# A nanobody meets the helices of a cellobiose IIA protein

The target is the cellobiose-specific IIA component of a Chloroflexota phosphotransferase system, a kind of machinery that bacteria use to import sugars.

Target sequence: MTDFNEWEQTLFQLILHAGSARSFAKEAAEYAENYQWEDAEKSLQQANDEQTQAHKINTSIITKAARGEDVPFSVLLVHSLDLLMLAWAEIDNTEQVIRMNKRIETLEKEVAKCQNQQSKK

The site is a helical surface that mixes acidic and polar side chains with exposed hydrophobic ones, and the binder is a nanobody.

Starting sequence: QVQLVETGGGLVQTGGSLRLSCKASGRTSSIYFMGWFRQAPGKERDFVAKINWNTDFLTYADSVKGRFTISRDNASNMVYLLMNNLKPEDTAVYYCAASLSWDSRLESPDDADYWGQGTQVTVSS

Here is the predicted structure of the unmutated complex.
Amino acid sequence: MTDFNEWEQTLFQLILHAGSARSFAKEAAEYAENYQWEDAEKSLQQANDEQTQAHKINTSIITKAARGEDVPFSVLLVHSLDLLMLAWAEIDNTEQVIRMNKRIETLEKEVAKCQNQQSKK
Amino acid sequence: QVQLVETGGGLVQTGGSLRLSCKASGRTSSIYFMGWFRQAPGKERDFVAKINWNTDFLTYADSVKGRFTISRDNASNMVYLLMNNLKPEDTAVYYCAASLSWDSRLESPDDADYWGQGTQVTVSS
């Protein structure tokens, strides 16, 4: 029989790591919108690190189920898995925000070059 | 169901360059990440670089950033690792890896669903 206190702590850790991953991904996107690339890269790595921890917990749950061990179904379990999926999607979205803003910054610099050269002539 | 085949390893002098290739075949439509790991003698497999196939985002280990470039050919399921300014500490067996899992980010060997057989890169001083 699974210790309910230990089980609940496992689910809370999954929620904590997935929530932290989402917070760091949001930070990274905000830094990228301001062209702060070093800070964006650091925050994105922290998001990936937290997602890795959440993934390890999810894998341990799947391994227990595969061995036939009791994995209690609960609303807390469903919620923790929902947050894991949202963290995954938010990191992917943040990666796209970073790529798009890098291209935007490059294009803004090229436009500025053209405007400066045009005003000199 | 997915096969990964690396090519391009070899012996090169310090400061030299090599390009590794990895061909993915089989049920490749569900690949989410592809990347490279390396294993030096007596060490664990370490992350080198990856590309997110959904977002085209490129990620590099700190030790290779600025020297290595990962890229892909969008038509052929090929992934490349261009290695410039090679150092003796880059000597390792290089492995192509692929992940199908949506909840892993392919930064640990445990995240990989498929591996190639590896290709030796040796950097002489």
């Amino acid at each position: 029989m699974t210790d309910f206190n230990e089980w609940e702590q496992t689910l809370f850790q999954l929620i904590l790591h997935a929530g932290s991953a989402r917070s760091f991904a949001k930070e990274a996107a905000e830094y990228a919108e301001n062209y702060q690339w070093e800070d964006a890269e650091k925050s994105l790595q922290q998001a990936n690190d937290e997602q890795t921890q959440a993934h390890k917990i999810n894998t341990s749950i799947i391994t227990k189920a595969a061995r036939g061990e009791d994995v209690p179904f609960s609303v807390l379990l469903v919620h923790s898995l929902d947050l894991l999926m949202l963290a995954w999607a938010e990191i992917d979205n943040t990666e796209q925000v970073i790529r798009m803003n890098k291209r935007i910054e490059t294009l803004e610099k090229e436009v500025a070059k053209c405007q400066n050269q045009q005003s000199k002539k | 169901q997915v096969q990964l085949v690396e090519t391009g390893g070899g012996l090169v002098q310090t400061g030299g360059s090599l390009r590794l290739s990895c061909k993915a075949s089989g049920r490749t439509s569900s690949i989410y990440f592809m990347g490279w790991f390396r294993q030096a003698p007596g060490k664990e497999r370490d992350f080198v670089a990856k590309i997110n196939w959904n977002t085209d985002f490129l990620t590099y280990a700190d030790s290779v950033k600025g020297r290595f470039t990962i890229s892909r050919d969008n038509a052929s399921n090929m992934v490349y690792l261009l290695m410039n300014n090679l150092k003796p500490e880059d000597t390792a067996v290089y492995y192509c890896a692929a992940s199908l899992s949506w909840d892993s980010r392919l930064e640990s060997p445990d995240d990989a669903d498929y591996w190639g057989q590896g290709t030796q890169v040796t950097v002489s001083s």

Every structure and outcome here is computed, and none is measured in a lab. Numbering runs sequentially along each chain, without an antibody scheme.

At the start, the target's Asp92 and Glu95 form salt bridges with Arg105, in the nanobody's CDR3 loop, and take hydrogen bonds from its CDR2 loop. To one side, nanobody Phe57 covers a patch around target Leu44 and Ile98. To the other, nanobody Tyr32 (CDR1) and Trp102 (CDR3) lean against target Trp88.

A script picks the mutations, all in the nanobody. Each variant is built from and compared with the working design, meaning the best so far.

## Around the acidic centre

True or false: Trp102 to Arg changes binding very little. False; predicted binding deteriorates. The tryptophan lies against target Met85 and Trp88, whereas the arginine pairs with target Asp92 and Glu95 in a different pose. The acids may be drawing the new charge, and the nanobody with it, out of position.

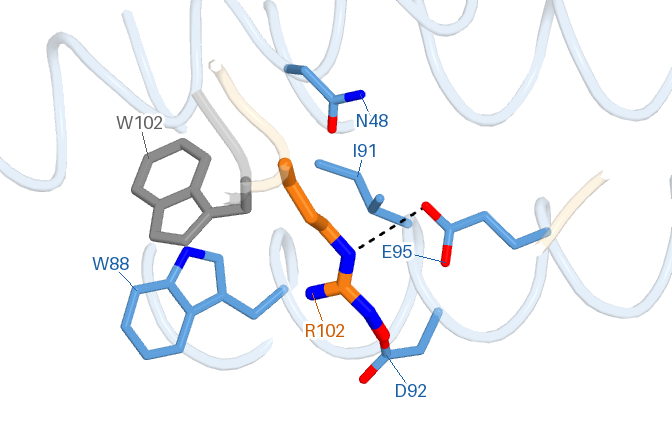
Trp102 (gray) to Arg (orange) near target Trp88, Asp92 and Glu95 (blue), with the old binder laid onto the new pose. Throughout, dashed lines are the polar contacts of just the one model drawn; the text counts only contacts that most of the models share.

Does Lys50 to Arg with Asp56 to Glu favour binding or disfavour it? The prediction strongly disfavours it. The original CDR2 residues only graze target Asn48 and Arg99, respectively, and both swaps preserve charge, yet the variant has no reliable placement. The contacts don't explain why.

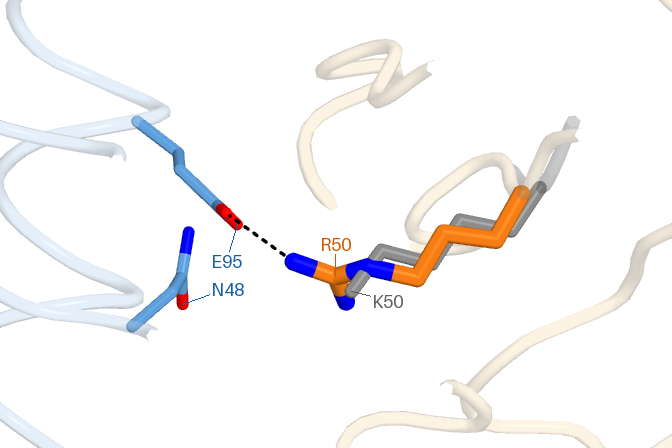
Lys50 to Arg beside target Asn48 and Glu95.

Any binding penalty from Phe57 to Asp plus Trp102 to Ile? Yes, a large predicted one, with no convincing pose. Aspartate would put a negative charge beside target Leu44, Ile98 and Glu95, while isoleucine offers target Trp88 no ring. Either could be responsible.

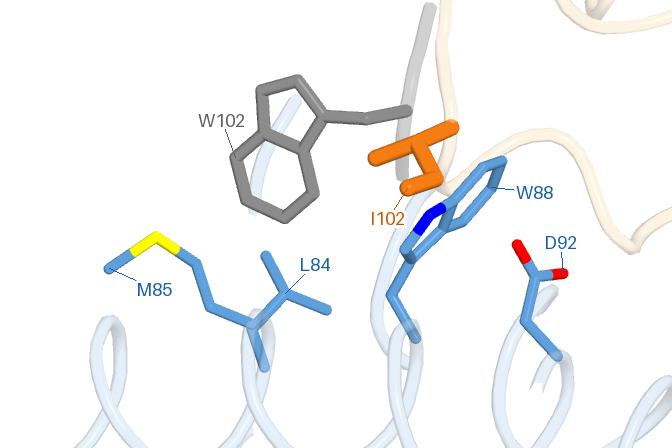
Trp102 to Ile, overlaid on the earlier pose, near target Met85 and Trp88.

## The hydrogen bonds of CDR2 and CDR3

What's the likely effect of Thr55 to Asp with Asp103 to Ser? A large loss in predicted binding, and an uncertain pose. Nanobody Thr55 nestles against target Asp92, Glu95 and Gln96, where another acid would probably be repelled. Nanobody Asp103 hydrogen-bonds to target His55 and Asn58, which serine may not reach.

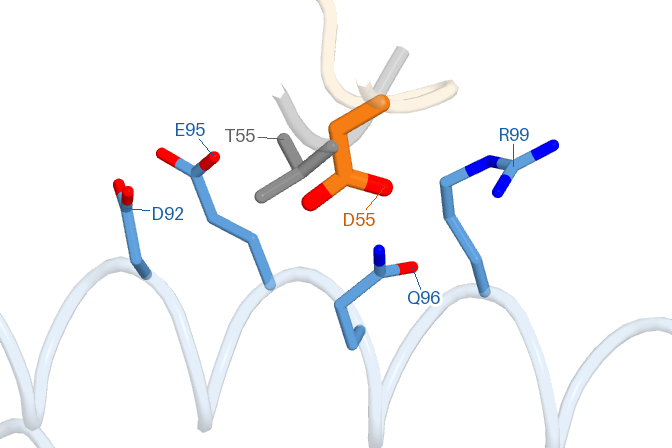
Thr55 to Asp, overlaid on the earlier pose, among target Asp92, Glu95 and Gln96.

Does Asp103 to Pro reduce affinity? Yes, predicted affinity falls steeply, and no dependable pose emerges. Proline cannot reproduce the aspartate's side-chain hydrogen bonds to target His55 and Asn58, and it restricts the CDR3 backbone. The design as it stands apparently cannot absorb that change.

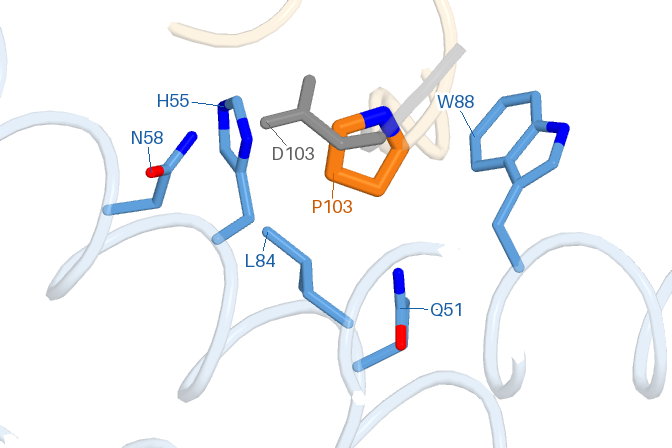
Asp103 to Pro, overlaid on the earlier pose, near target His55 and Asn58.

## The aromatic contacts and their neighbours

True or false: Phe57 to Ile makes little difference. False; modelled binding deteriorates badly, leaving the placement unresolved. The CDR2 phenyl ring spans target Leu44, Glu95, Ile98 and Arg99. Isoleucine is hydrophobic too, so the ring's size and flatness probably matter.

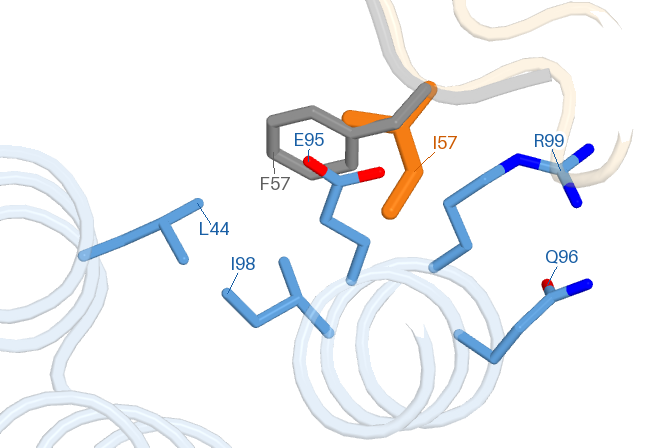
Phe57 to Ile, overlaid on the earlier pose, beside target Leu44 and Ile98.

Does Phe57 to Leu with Ser101 to Thr favour binding or disfavour it? It heavily disfavours predicted binding, and the pose is unclear. Nanobody Ser101, in CDR3, has no consistent target contact, so suspicion falls on the missing ring, though an effect on loop shape remains possible.

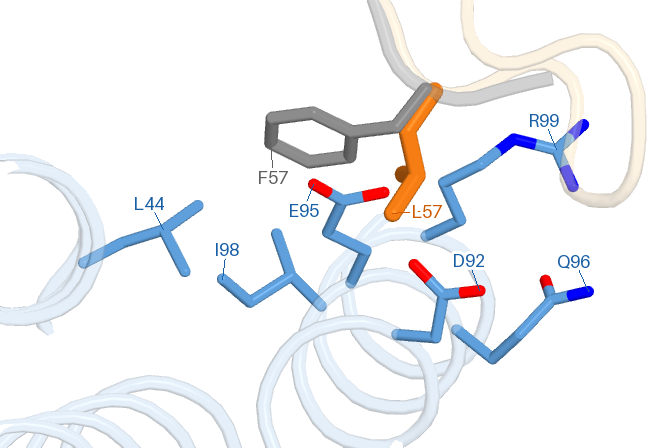
Phe57 to Leu, overlaid on the earlier pose, near target Leu44, Glu95 and Ile98.

Any penalty from Tyr32 to Ser plus Thr55 to Ser? Yes, the computed penalty is severe, with no trustworthy pose. Tyr32 meets target Trp88 and hydrogen-bonds to target Asp92, while Thr55 fits against the acidic centre. Serine keeps a hydroxyl at each position but gives up carbon surface that may be needed for packing.

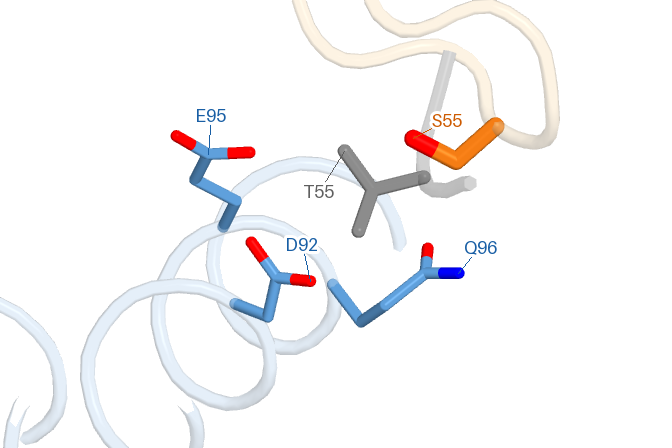
Thr55 to Ser, overlaid on the earlier pose, beside target Asp92, Glu95 and Gln96.

What should we expect from Phe33 to Met with Phe57 to His? A large predicted loss, and no settled placement. Phe33, in CDR1, only brushes target Trp88, although it could support the loops. Histidine offers the patch at target Leu44 and Ile98 a smaller, more polar ring, plausibly a poorer match.

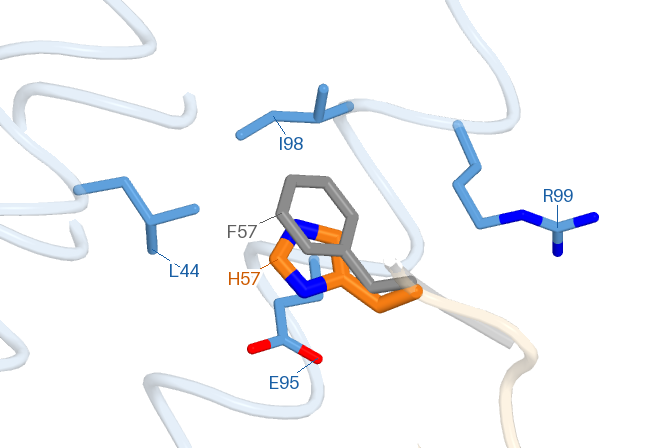
Phe57 to His, overlaid on the earlier pose, near target Leu44, Ile98 and Arg99.

Does Phe57 to Trp with Arg105 to Thr reduce affinity? Yes, modelled affinity drops sharply, and the pose becomes unreliable. Threonine cannot replace the arginine's salt bridges to target Asp92 and Glu95, and tryptophan may be too bulky for the phenylalanine's place. Their effects can't be separated here.

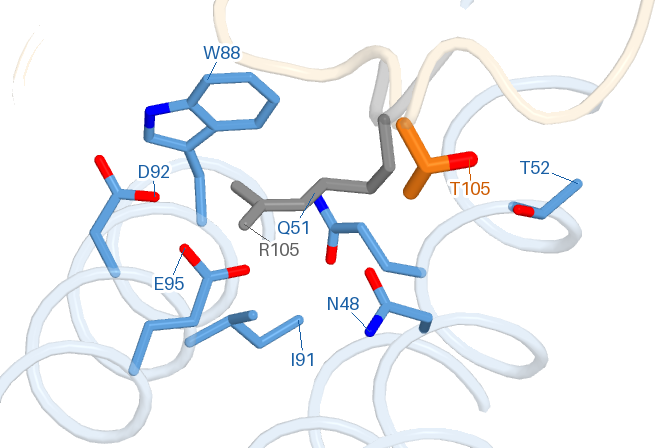
Arg105 to Thr, overlaid on the earlier pose, near target Ile91, Asp92 and Glu95.

## The polar and charged contacts

True or false: Asp103 to Pro together with Glu107 to Arg changes binding very little. False; predicted binding improves, and both mutations enter the working design. Glu107, in CDR3, hydrogen-bonds to target Gln45 but sits near the like charge of target Asp49. Arginine forms a salt bridge with that aspartate and rests against target Asn48.

The new proline lies against target His55, and its backbone hydrogen-bonds to target Gln51. Hydrogen bonding to target Trp88 shifts from nanobody Trp102 to Ser104 and Arg105, and nanobody Asp111 gains a bond to target His55. Because the proline alone fares so poorly, Arg107 makes the difference, probably by turning repulsion into attraction. Whether the proline helps alongside it is untested.

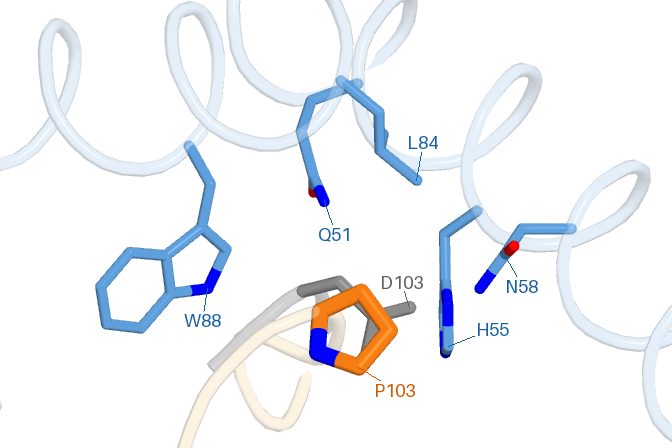
Asp103 to Pro among target Gln51, His55 and Trp88.

Any binding penalty from Asp56 to Phe plus Arg105 to Ile? Yes, a heavy one in the prediction, which yields no firm pose. Nanobody Asp56 is peripheral, but Arg105 runs along target Gln51, Trp88 and Ile91 to reach the central acids. Losing that reach and charge is the likelier cause.

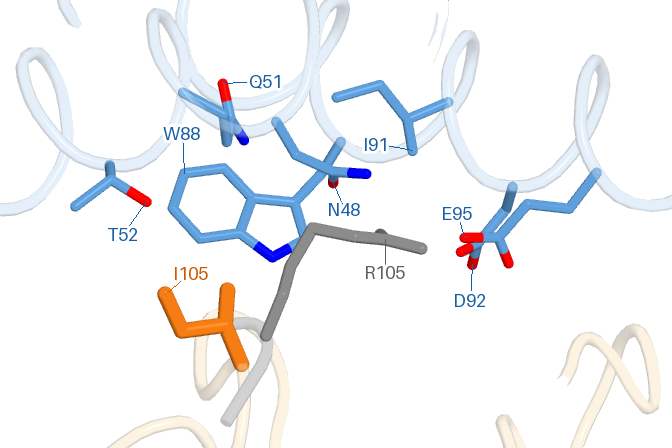
Arg105 to Ile near target Trp88, Asp92 and Glu95.

What's the likely effect of Asp56 to Glu with Phe57 to Ser? Expected binding is far weaker, and the placement is doubtful. The first swap lengthens an acid that merely skims target Arg99. The second removes the ring covering target Leu44 and Ile98, which probably costs more.

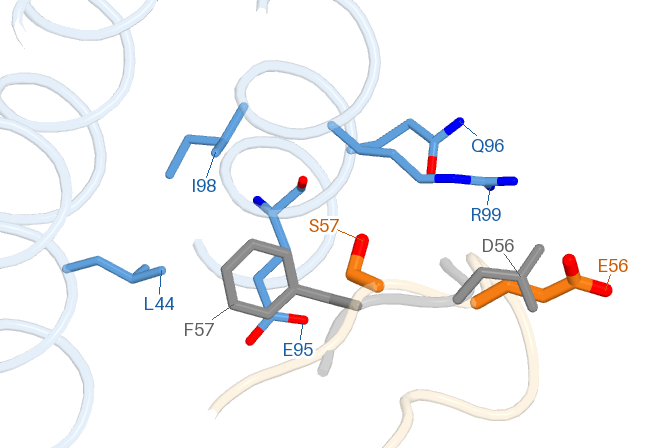
Phe57 to Ser and Asp56 to Glu beside target Leu44, Ile98 and Arg99.

Does Asn54 to Ile with Arg107 to Ser lower affinity? Yes, computed affinity is much lower. In CDR2, the asparagine's hydrogen bond to target Asp92 gives way to a glancing contact with target Gln96. Serine loses the salt bridge to target Asp49, and neighbouring CDR3 residues shed contacts with target Gln51 and Trp88. Both loops may contribute to the loss.

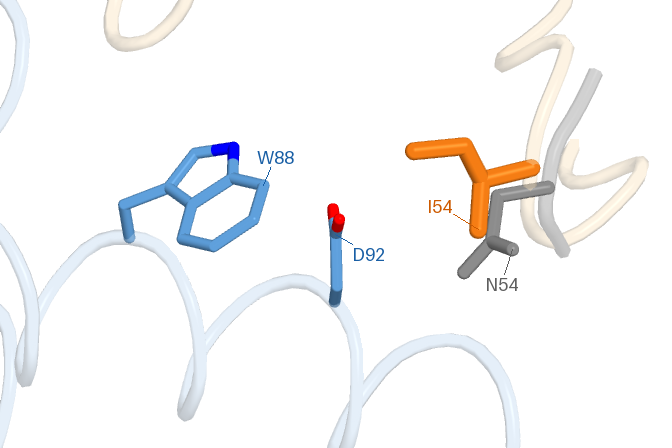
Asn54 to Ile near target Trp88 and Asp92.

## The hydrophobic flanks

Does Trp102 to Arg favour binding or disfavour it in the current working design? It favours predicted binding, and the mutation is kept. This time the arginine stays against target Met85 and Trp88, though without the tryptophan's contact with target Leu84. Nanobody Pro103 gains packing and a backbone hydrogen bond with target Trp88, while nanobody Tyr32 and Asp111 lose their hydrogen bonds to the target.

The same mutation changes the pose of the starting design for the worse. Perhaps Pro103 and Arg107 now hold CDR3 in place, letting the arginine's long side chain serve as a packing surface.

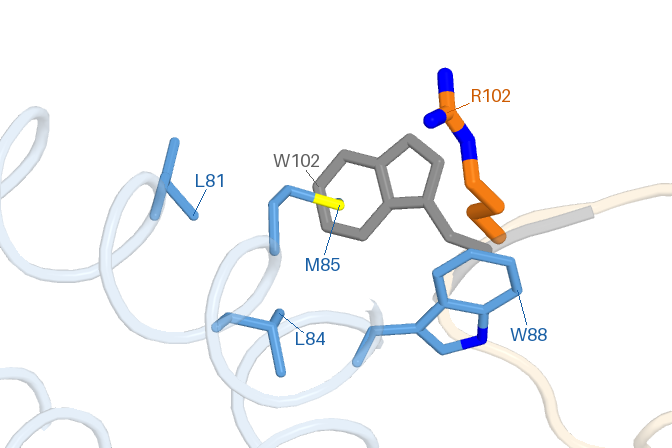
Trp102 to Arg beside target Leu84, Met85 and Trp88.

True or false: Tyr32 to Asp with Trp53 to Leu leaves binding about the same. False; modelled binding improves, and both join the working design. Nanobody position 32 touches target Trp88 before and after, and position 53, in CDR2, has no lasting target contact either way. The contacts leave this gain unexplained.

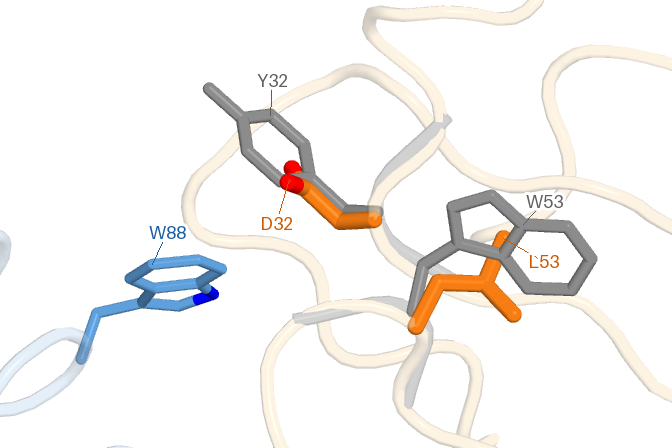
Tyr32 to Asp and Trp53 to Leu, with target Trp88.

Does Phe57 to His, on its own, favour binding or disfavour it? The prediction strongly disfavours it, so phenylalanine stays. Histidine still meets target Leu44 and Glu95 but loses Ile98, and the salt bridge from nanobody framework Lys65 to target Glu41 disappears. A new bridge from nanobody Asp56 to target Arg99 apparently cannot compensate.

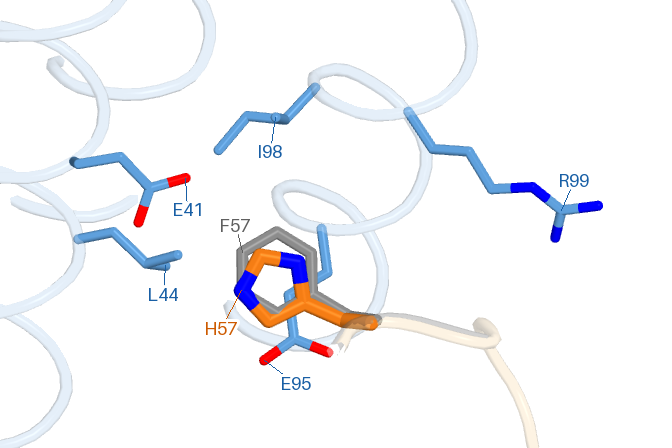
Phe57 to His among target Glu41, Leu44, Glu95 and Ile98.

## The whole interface

The best design carries Tyr32 to Asp, Trp53 to Leu, Trp102 to Arg, Asp103 to Pro and Glu107 to Arg. It is predicted to bind far better than the start, with a confidently modelled interface.

Final sequence: QVQLVETGGGLVQTGGSLRLSCKASGRTSSIDFMGWFRQAPGKERDFVAKINLNTDFLTYADSVKGRFTISRDNASNMVYLLMNNLKPEDTAVYYCAASLSRPSRLRSPDDADYWGQGTQVTVSS

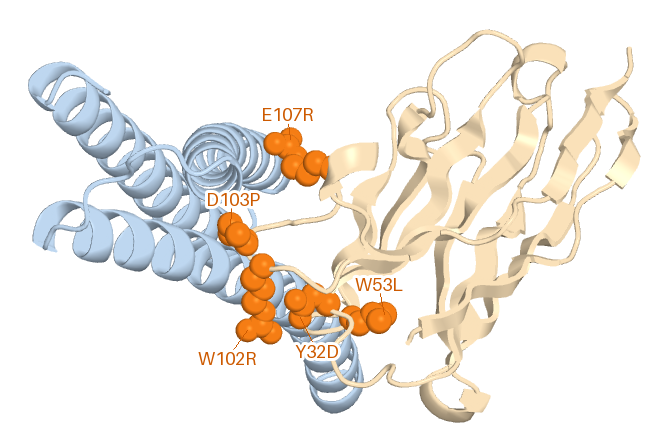
The final complex, with the target pale blue, the nanobody pale orange and the mutated side chains as orange spheres.

The predictions favour a binder that answers the target's acids with positive charge: Arg105 for target Asp92 and Glu95, and Arg107 for target Asp49. Neutral hydrogen-bonding side chains, nanobody Asn52 and Thr55, complete the centre, and nanobody Lys65 pairs with target Glu41.

On the flanks, they favour phenylalanine at nanobody position 57, over target Leu44 and Ile98. Every variant replacing it fares far worse, although only isoleucine and histidine are tested alone. Target Trp88 is met by CDR3 packing and backbone hydrogen bonds, where the nanobody's Arg102 and Pro103 do well only in designs that also have Arg107.

The changes to avoid, on these predictions, are replacing the binder's Phe57, removing its Arg105 or Arg107, and facing target Asp49 with another acid.